# Minibinder mutations against a Staphylococcus aureus transglycosylase domain-containing protein

Target sequence: LFRSNIVPFGRDYNGANISGIASASYSLFGIPPKDLSIAQSAYLIGLLQSPYDYTPYEKDGTLKSDKDLKYSIQRQHYVLKRMLIEDQITEKEYNDALKYDIKSHLLNRKKR

Starting binder: MSEARSRRVRELQRRAREAAAEHGLSDLLLRVVLVEILDAKSPEQQELYLRRVENFPEDAARR

Predicted starting complex, target first:
């Protein structure tokens, strides 16, 4: 069982625990939090509920299959919808974020 | 009416804003974070999510 004294944000592409949201921004997307798109922001925040379940990476650091990625993407879509309902983004921003190809922006250790 | 809940919400918002400033989170990312934290099912989950935002390593306070 995971202990509350350790505040992980899932695993990075090396399989190491990510500590916090700023580190996750760099580990998943390679950019600082201030540069994240709406879609990337919603994806990252969507991991908060269950970072190990929703991390895009397997334990060995490779990207999950498309089938397994759909769960974190569904989570992202939920967050985007909540942002729209709470008037945090416009309908245009919401629709554009749904079309954003999040997978192509995730860092991949063995992409090449 | 719960004054204790209102104070807890304001404190969560204050801490989230401080973390956003410390880590350079965009205004949009802060808004997303607050949506998720306040939507959490329990005060314990709210605290857990907020600590993930604060990026507060377990050993940092001891050093």
């Amino acid at each position: 069982l995971f202990r509350s004294n350790i505040v992980p944000f899932g695993r990075d592409y090396n399989g190491a625990n990510i500590s916090g949201i700023a580190s996750a921004s760099y580990s998943l997307f390679g950019i600082p939090p201030k540069d994240l798109s709406i879609a990337q922001s919603a994806y990252l925040i969507g991991l908060l509920q269950s970072p190990y379940d929703y991390t895009p990476y397997e334990k060995d650091g490779t990207l999950k299959s498309d089938k397994d990625l759909k769960y974190s993407i569904q989570r992202q879509h939920y967050v985007l919808k909540r942002m729209l309902i709470e008037d945090q983004i416009t309908e245009k921003e919401y629709n554009d974020a749904l079309k954003y190809d999040i997978k192509s922006h995730l860092l991949n250790r063995k992409k090449r | 009416m719960s004054e204790a809940r209102s104070r807890r919400v304001r404190e969560l918002q204050r801490r989230a804003r401080e973390a956003a400033a410390e880590h350079g989170l965009s205004d949009l990312l802060l808004r997303v974070v607050l949506v998720e934290i306040l939507d959490a099912k329990s005060p314990e989950q709210q605290e857990l999510y907020l600590r993930r935002v604060e990026n507060f390593p377990e050993d940092a306070a001891r050093r």

All structures and mutation effects described here were predicted by computation, and none was measured.

## 1. Binder position 58

The first mutant changed E to A at position 58 of the starting binder, the initial reference. E58, in helix 3, had no consistent contact with the target. The mutant was predicted to bind about as well, and the reference was retained. A58 made no lasting contact either, suggesting that this glutamate contributed little.

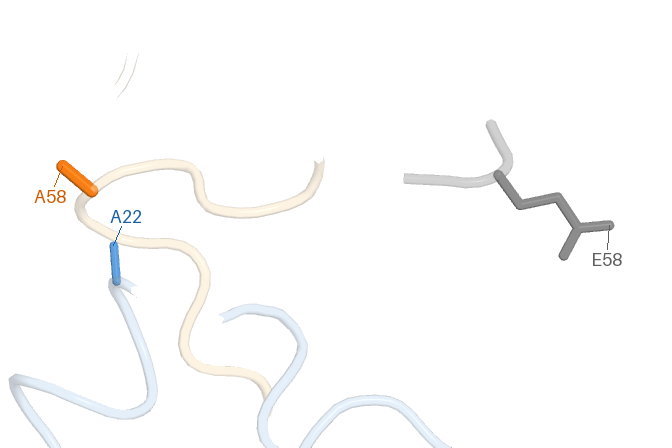
E to A at position 58 near target A22, with the old binder overlaid on the new pose (old side chain gray, new one orange, target blue). These views use one predicted model apiece and draw its polar contacts as dashes; the text goes by what most predictions agree on, which may be fewer bonds.

## 2. Binder positions 31 and 58

This mutant combined R to L at position 31 with E to V at position 58. R31, in helix 2, rested against target Q88, while E58 had no regular partner. Predicted affinity trailed the reference. No reliable pose emerged, so contacts could not explain the decline or assign it to either mutation.

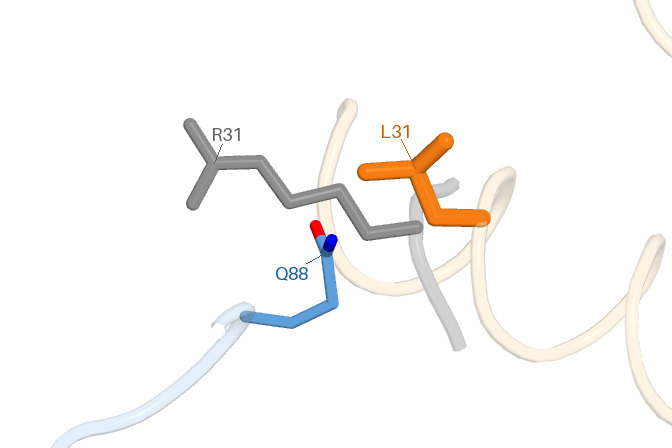
R to L at position 31, with target Q88.

## 3. Binder positions 31 and 49

The mutations were R to Y at position 31 and Y to E at position 49. R31 touched target Q88, and Y49, in helix 3, lay against target L48 and Q49. The modelled complex appeared less stable than the reference. Its pose was uncertain. Glutamate may have been a poor substitute for a ring beside leucine, though this mutant shared the loss of R31 with the previous one.

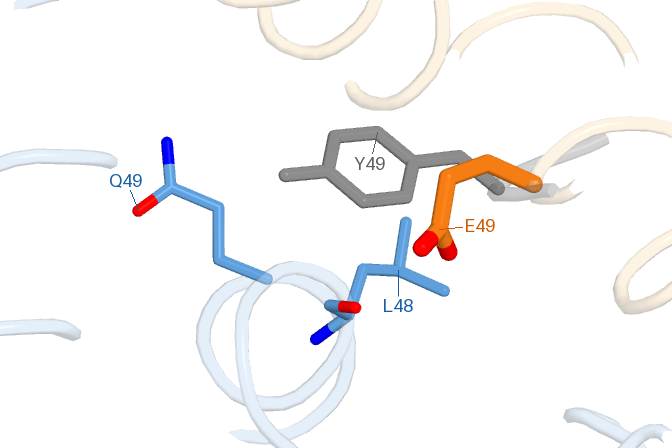
Y to E at position 49 with target L48 and Q49, the mutant overlaid on the earlier pose.

## 4. Binder positions 36 and 56

This mutant carried E to Q at position 36 and F to Y at position 56. E36, in helix 2, packed against target I45 and V79 and formed a salt bridge with target R75. F56, in helix 3, had no persistent contact. With both mutations introduced, predicted binding improved, and the mutant became the reference.

Q36 only grazed the same target residues, and Y56 brushed target I21. Binder L29 gained target P33 and L36, and binder L38 reached target E86, while binder L25 and R31 lost contacts. A neutral amide may have suited the partly hydrophobic surroundings of position 36, but neither mutation was tested alone.

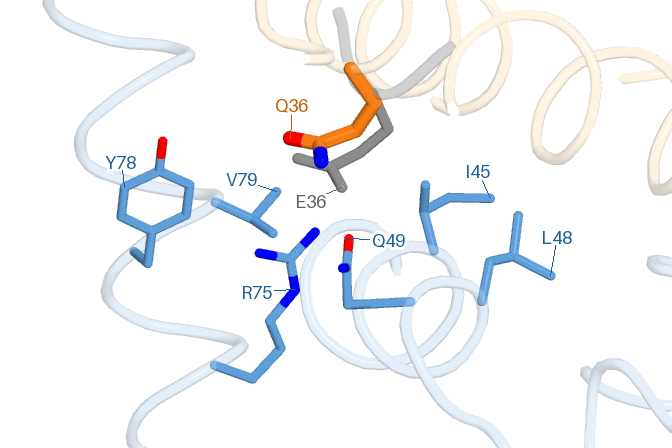
E to Q at position 36, with target I45, L48, Q49, R75, Y78 and V79.

## 5. Binder position 49

The single mutation was Y to R at position 49. In the reference, Y49 packed against target L48 and hydrogen-bonded to target Q49 and R75. The association was predicted to weaken, and the mutation was dropped. R49 kept only the bond to Q49, the pose moved, and binder L29 left target P33 and L36. Arginine probably lacked the ring's fit and brought a positive charge too near target R75.

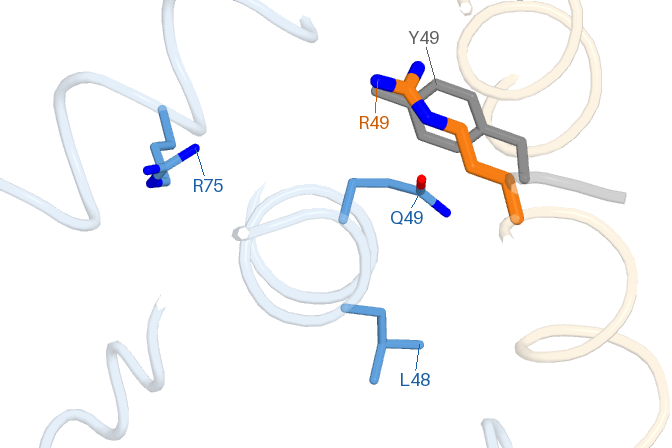
Y to R at position 49, with target L48, Q49 and R75.

## 6. Binder position 45

This mutant changed Q to I at position 45, in helix 3, where the glutamine had hydrogen-bonded to target Q49. Against the reference, predicted binding was far stronger, and the mutation was carried forward.

Binder I45 now packed against target Q49, as did binder L48. Binder Y49 traded target L48 for packing and a backbone hydrogen bond with target I45. A nonpolar side chain seemed to seat this helix better than the exposed hydrogen bond had, even beside a polar target residue.

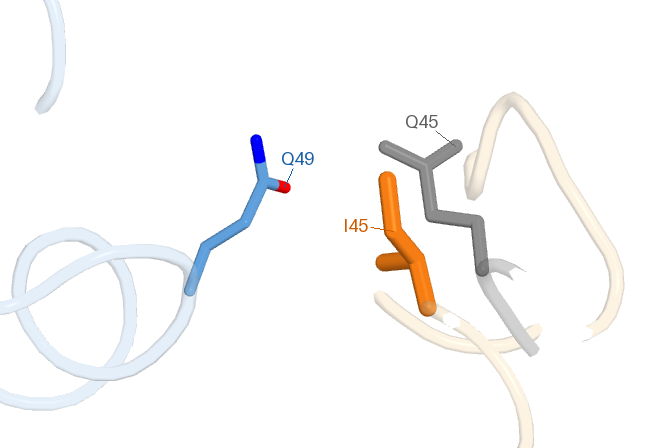
Q to I at position 45, with target Q49.

## 7. Binder position 63

The mutation was R to Q at position 63, the binder's C-terminus, where arginine lay against target Y26. It was predicted to make the binder much worse and was discarded. Q63 found no stable partner, and binder L48, Y49 and R52 each lost an interaction. Arginine's long, cationic side chain may have held the end of the chain against the aromatic ring.

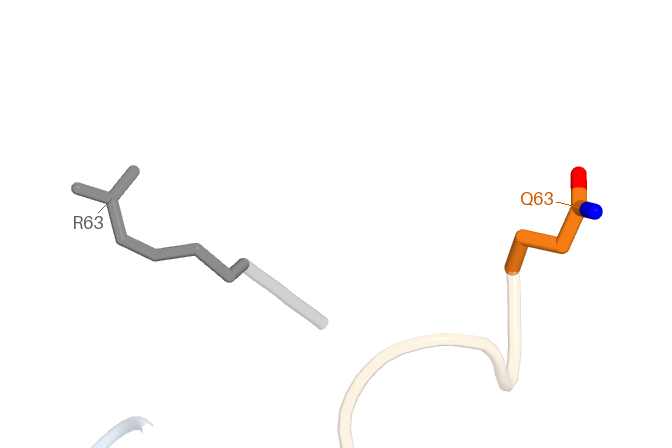
R to Q at position 63, with the old binder overlaid on the new pose and no target residue near enough to draw.

## 8. Binder position 29

This mutant changed L to E at position 29, in helix 2. L29 nestled among target P33, L36, S41 and I45. The predicted affinity fell far below that of the reference. The binder could not be placed with confidence, but the likely cost was burying a carboxylate in a largely hydrophobic pocket.

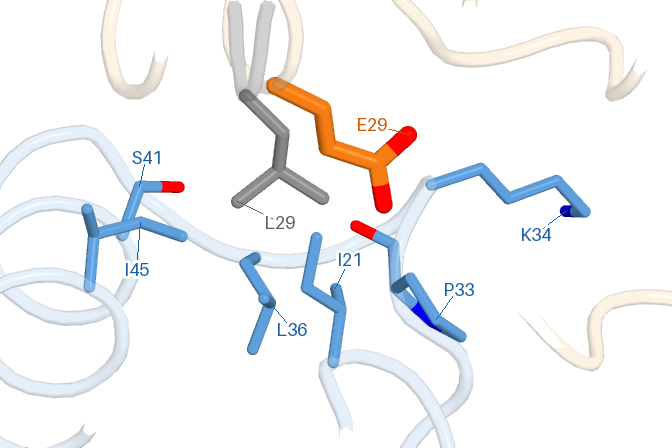
L to E at position 29 with target I21, P33, K34, L36, S41 and I45, the mutant overlaid on the earlier pose.

## 9. Binder positions 25 and 39

The mutations were L to F at position 25 and D to A at position 39. L25, in a loop, touched target I21. D39, in helix 2, packed against target Y78 and R82, with a hydrogen bond to the first and a salt bridge to the second. The modelled complex appeared much less stable than the reference. F25 still met I21, but A39 hardly reached R82, and the pose changed. Losing the carboxylate was the likelier cause, although it was not isolated.

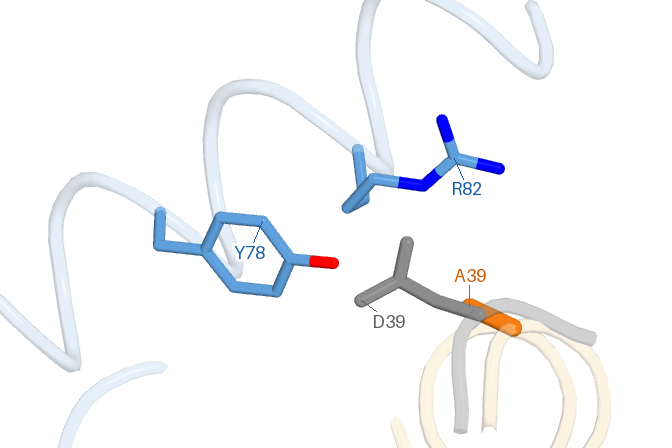
D to A at position 39, with target Y78 and R82.

## 10. Binder positions 26 and 39

This mutant paired S to T at position 26 with D to S at position 39. S26, in the loop, skimmed target K34, and D39 engaged target Y78 and R82. Predicted binding declined sharply, so the reference stood. T26 packed against K34, but S39 held no contact, and binder I45 and L48 left target Q49 as the pose shifted. A short, neutral hydroxyl apparently could not replace the charged group.

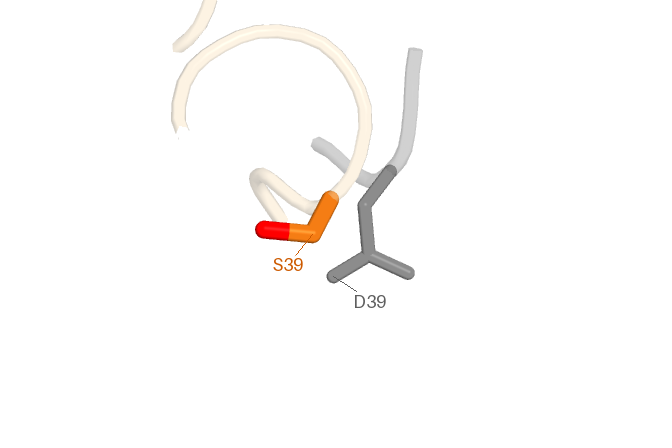
D to S at position 39, with the old binder overlaid on the new pose and no target residue in drawing range.

## 11. Binder positions 28 and 56

The mutations were L to V at position 28 and Y to E at position 56. L28, in helix 2, touched target I38 and S41, and Y56 by now lay against target I21, A22 and P33. The interaction was expected to weaken greatly, and neither mutation was kept. V28 reached only I38, E56 had no steady partner, and the binder moved. Both mutations removed nonpolar surface, so either could have been responsible.

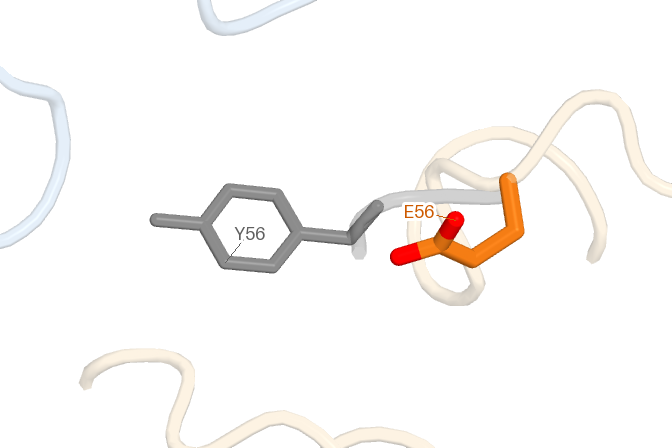
Y to E at position 56, with the old binder overlaid on the new pose and no target residue close enough to show.

## 12. Binder positions 33 and 36

This mutant carried V to M at position 33 and Q to R at position 36, both in helix 2. V33 contacted target I45, and Q36 contacted target V79. Compared with the reference, predicted binding was far weaker. No dependable pose was found. Methionine may have crowded the site, or arginine may have been repelled by target R75.

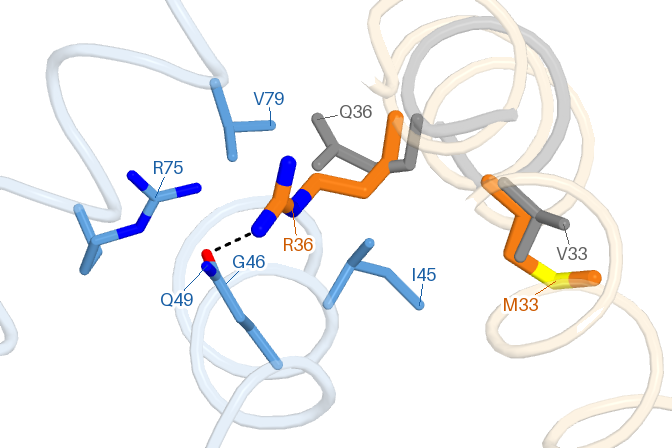
Q to R at position 36 and V to M at position 33, with target I45, G46, Q49, R75 and V79.

## 13. Binder positions 25 and 38

The mutations were L to M at position 25 and L to Q at position 38. L25 touched target I21, and L38, in helix 2, touched target E86. Together they were predicted to make little difference to binding, and the reference stayed. M25 preserved the I21 contact, and Q38 hydrogen-bonded to E86. Binder D39 lost its bond to target Y78, suggesting that this bond alone was dispensable or that new contacts offset it.

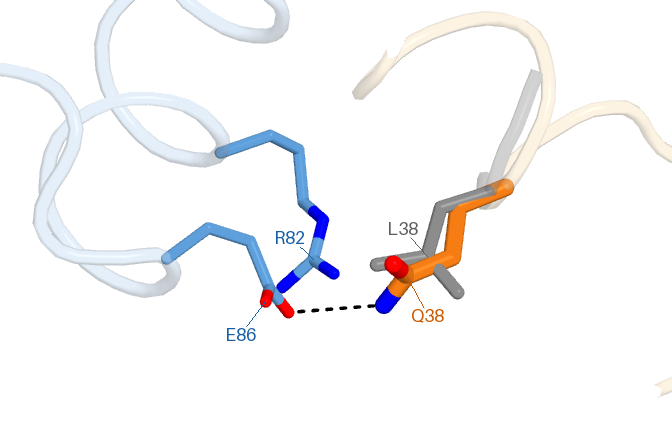
L to Q at position 38, with target R82 and E86.

## 14. Binder positions 33 and 60

This mutant combined V to I at position 33 with A to Y at position 60. V33 packed against target I45, while A60, in helix 3, just brushed target A22. Predicted affinity was lower than that of the reference. I33 still met target I45, and Y60 only grazed target Y26. Added bulk may have fitted poorly, but the contacts did not explain the decline.

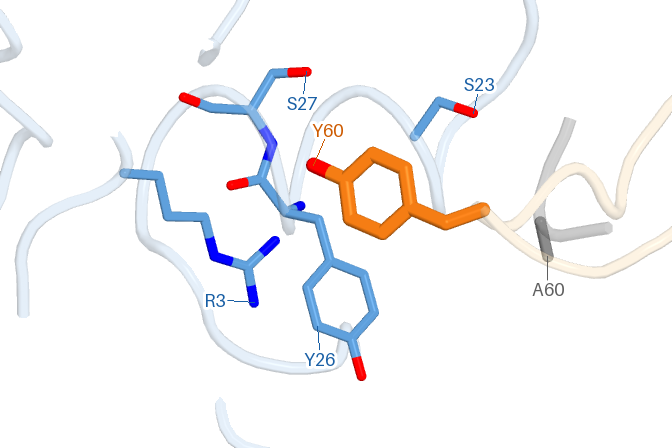
A to Y at position 60 with target R3, S23, Y26 and S27, the old binder overlaid on the new pose.

## 15. Binder positions 39 and 56

The mutations were D to T at position 39 and Y to F at position 56. D39 bonded to target Y78 and R82, and Y56 covered target I21, A22 and P33. The modelled complex looked far less stable than the reference. In a shifted pose, T39 packed against R82 without a salt bridge, and F56 retained only I21. The result fitted a need for aspartate at 39, though the missing tyrosine hydroxyl may also have mattered.

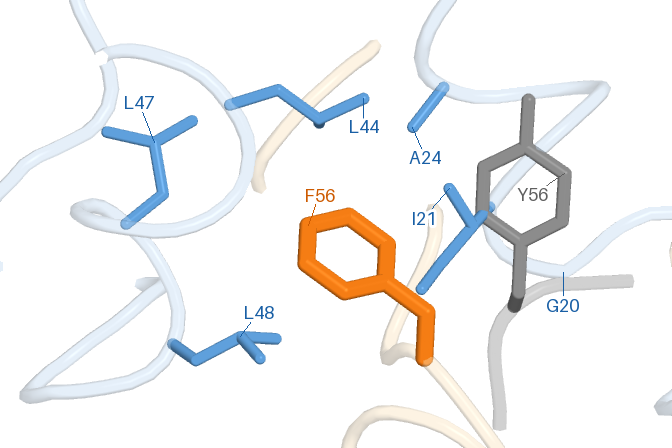
Y to F at position 56, with target G20, I21, A24, L44, L47 and L48.

## 16. Binder positions 48 and 52

This mutant carried L to M at position 48 and R to Y at position 52, both in helix 3. Binder L48 touched target Q49. R52 packed against target I21 and L48 and hydrogen-bonded to the backbones of target S19 and L48. Predicted binding improved, making this mutant the reference.

M48 stayed against Q49. Y52 gave up the S19 bond, kept the other interactions and added target G20. Its ring plausibly covered this nonpolar patch better while still donating a hydrogen bond, but methionine's share could not be separated.

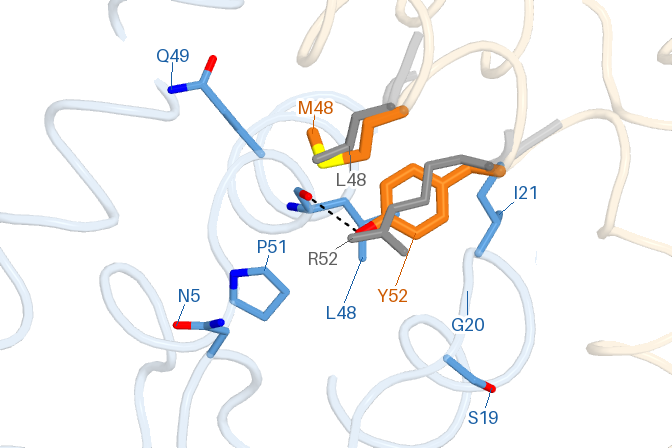
R to Y at position 52 and L to M at position 48, with target N5, S19, G20, I21, L48, Q49 and P51.

## 17. Binder positions 29 and 62

The mutations were L to Y at position 29 and R to A at position 62. L29 filled the pocket of target P33, L36, S41 and I45, while R62, in helix 3, only skimmed target S19. Binding was expected to weaken greatly, and the reference was retained. Y29 touched target I21 and P33 but missed the rest of the pocket, and A62 had no consistent contact. Tyrosine was probably too bulky, although a contribution from R62 remained possible.

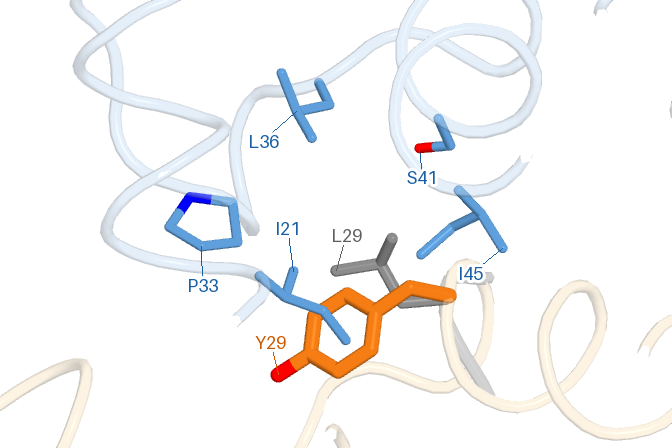
L to Y at position 29, with target I21, P33, L36, S41 and I45.

## The final design and what the target favored

The best design was mutant 16, predicted to bind far better than the starting binder, with a confidently modelled interface. It carried E to Q at position 36, Q to I at position 45, L to M at position 48, R to Y at position 52 and F to Y at position 56.

Final binder: MSEARSRRVRELQRRAREAAAEHGLSDLLLRVVLVQILDAKSPEIQEMYLRYVENYPEDAARR

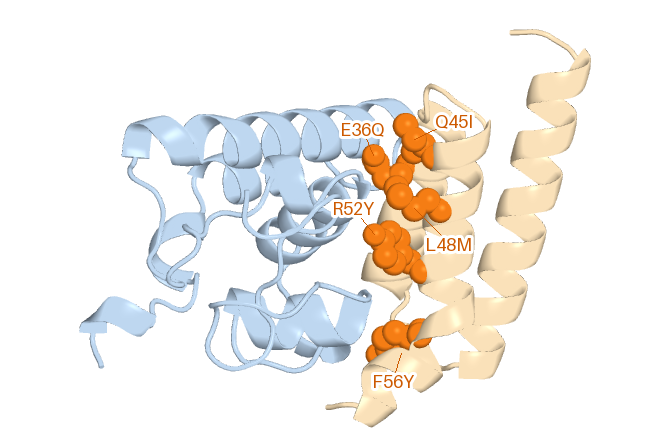
The final complex, with the target pale blue, the binder pale orange and side chains that differ from the start as orange spheres.

Along binder helix 2, the predictions favored aliphatic side chains of modest size. L29 occupied the pocket bounded by target P33, L36, S41 and I45, flanked by binder L28, V32 and V33, while binder V35 lay against target R82, M83, E86 and Q88. The polar anchors were binder D39, paired with target Y78 and R82, and binder Q36, hydrogen-bonded to target R75. Every mutant lacking D39 fared far worse, although each carried a second mutation.

Along helix 3, they favored nonpolar I45 and M48 against target Q49, with isoleucine giving the only gain traced to a single mutation. Tyrosines suited binder positions 49, 52 and 56, together covering target G20 to A22, P33, I45, L48 and Q49. Binder D59, never mutated, hydrogen-bonded to the backbone of target I21 to S23, and the terminal R63 was favored against target Y26.

The predictions tolerated alanine at binder position 58, and methionine at 25 together with glutamine at 38. They argued most directly against glutamate at 29, arginine at 49 and glutamine at 63. On the weaker evidence of paired mutations, they also disfavored losing R31 or D39, larger side chains at 29 or 33, arginine at 36, and glutamate at 49 or 56.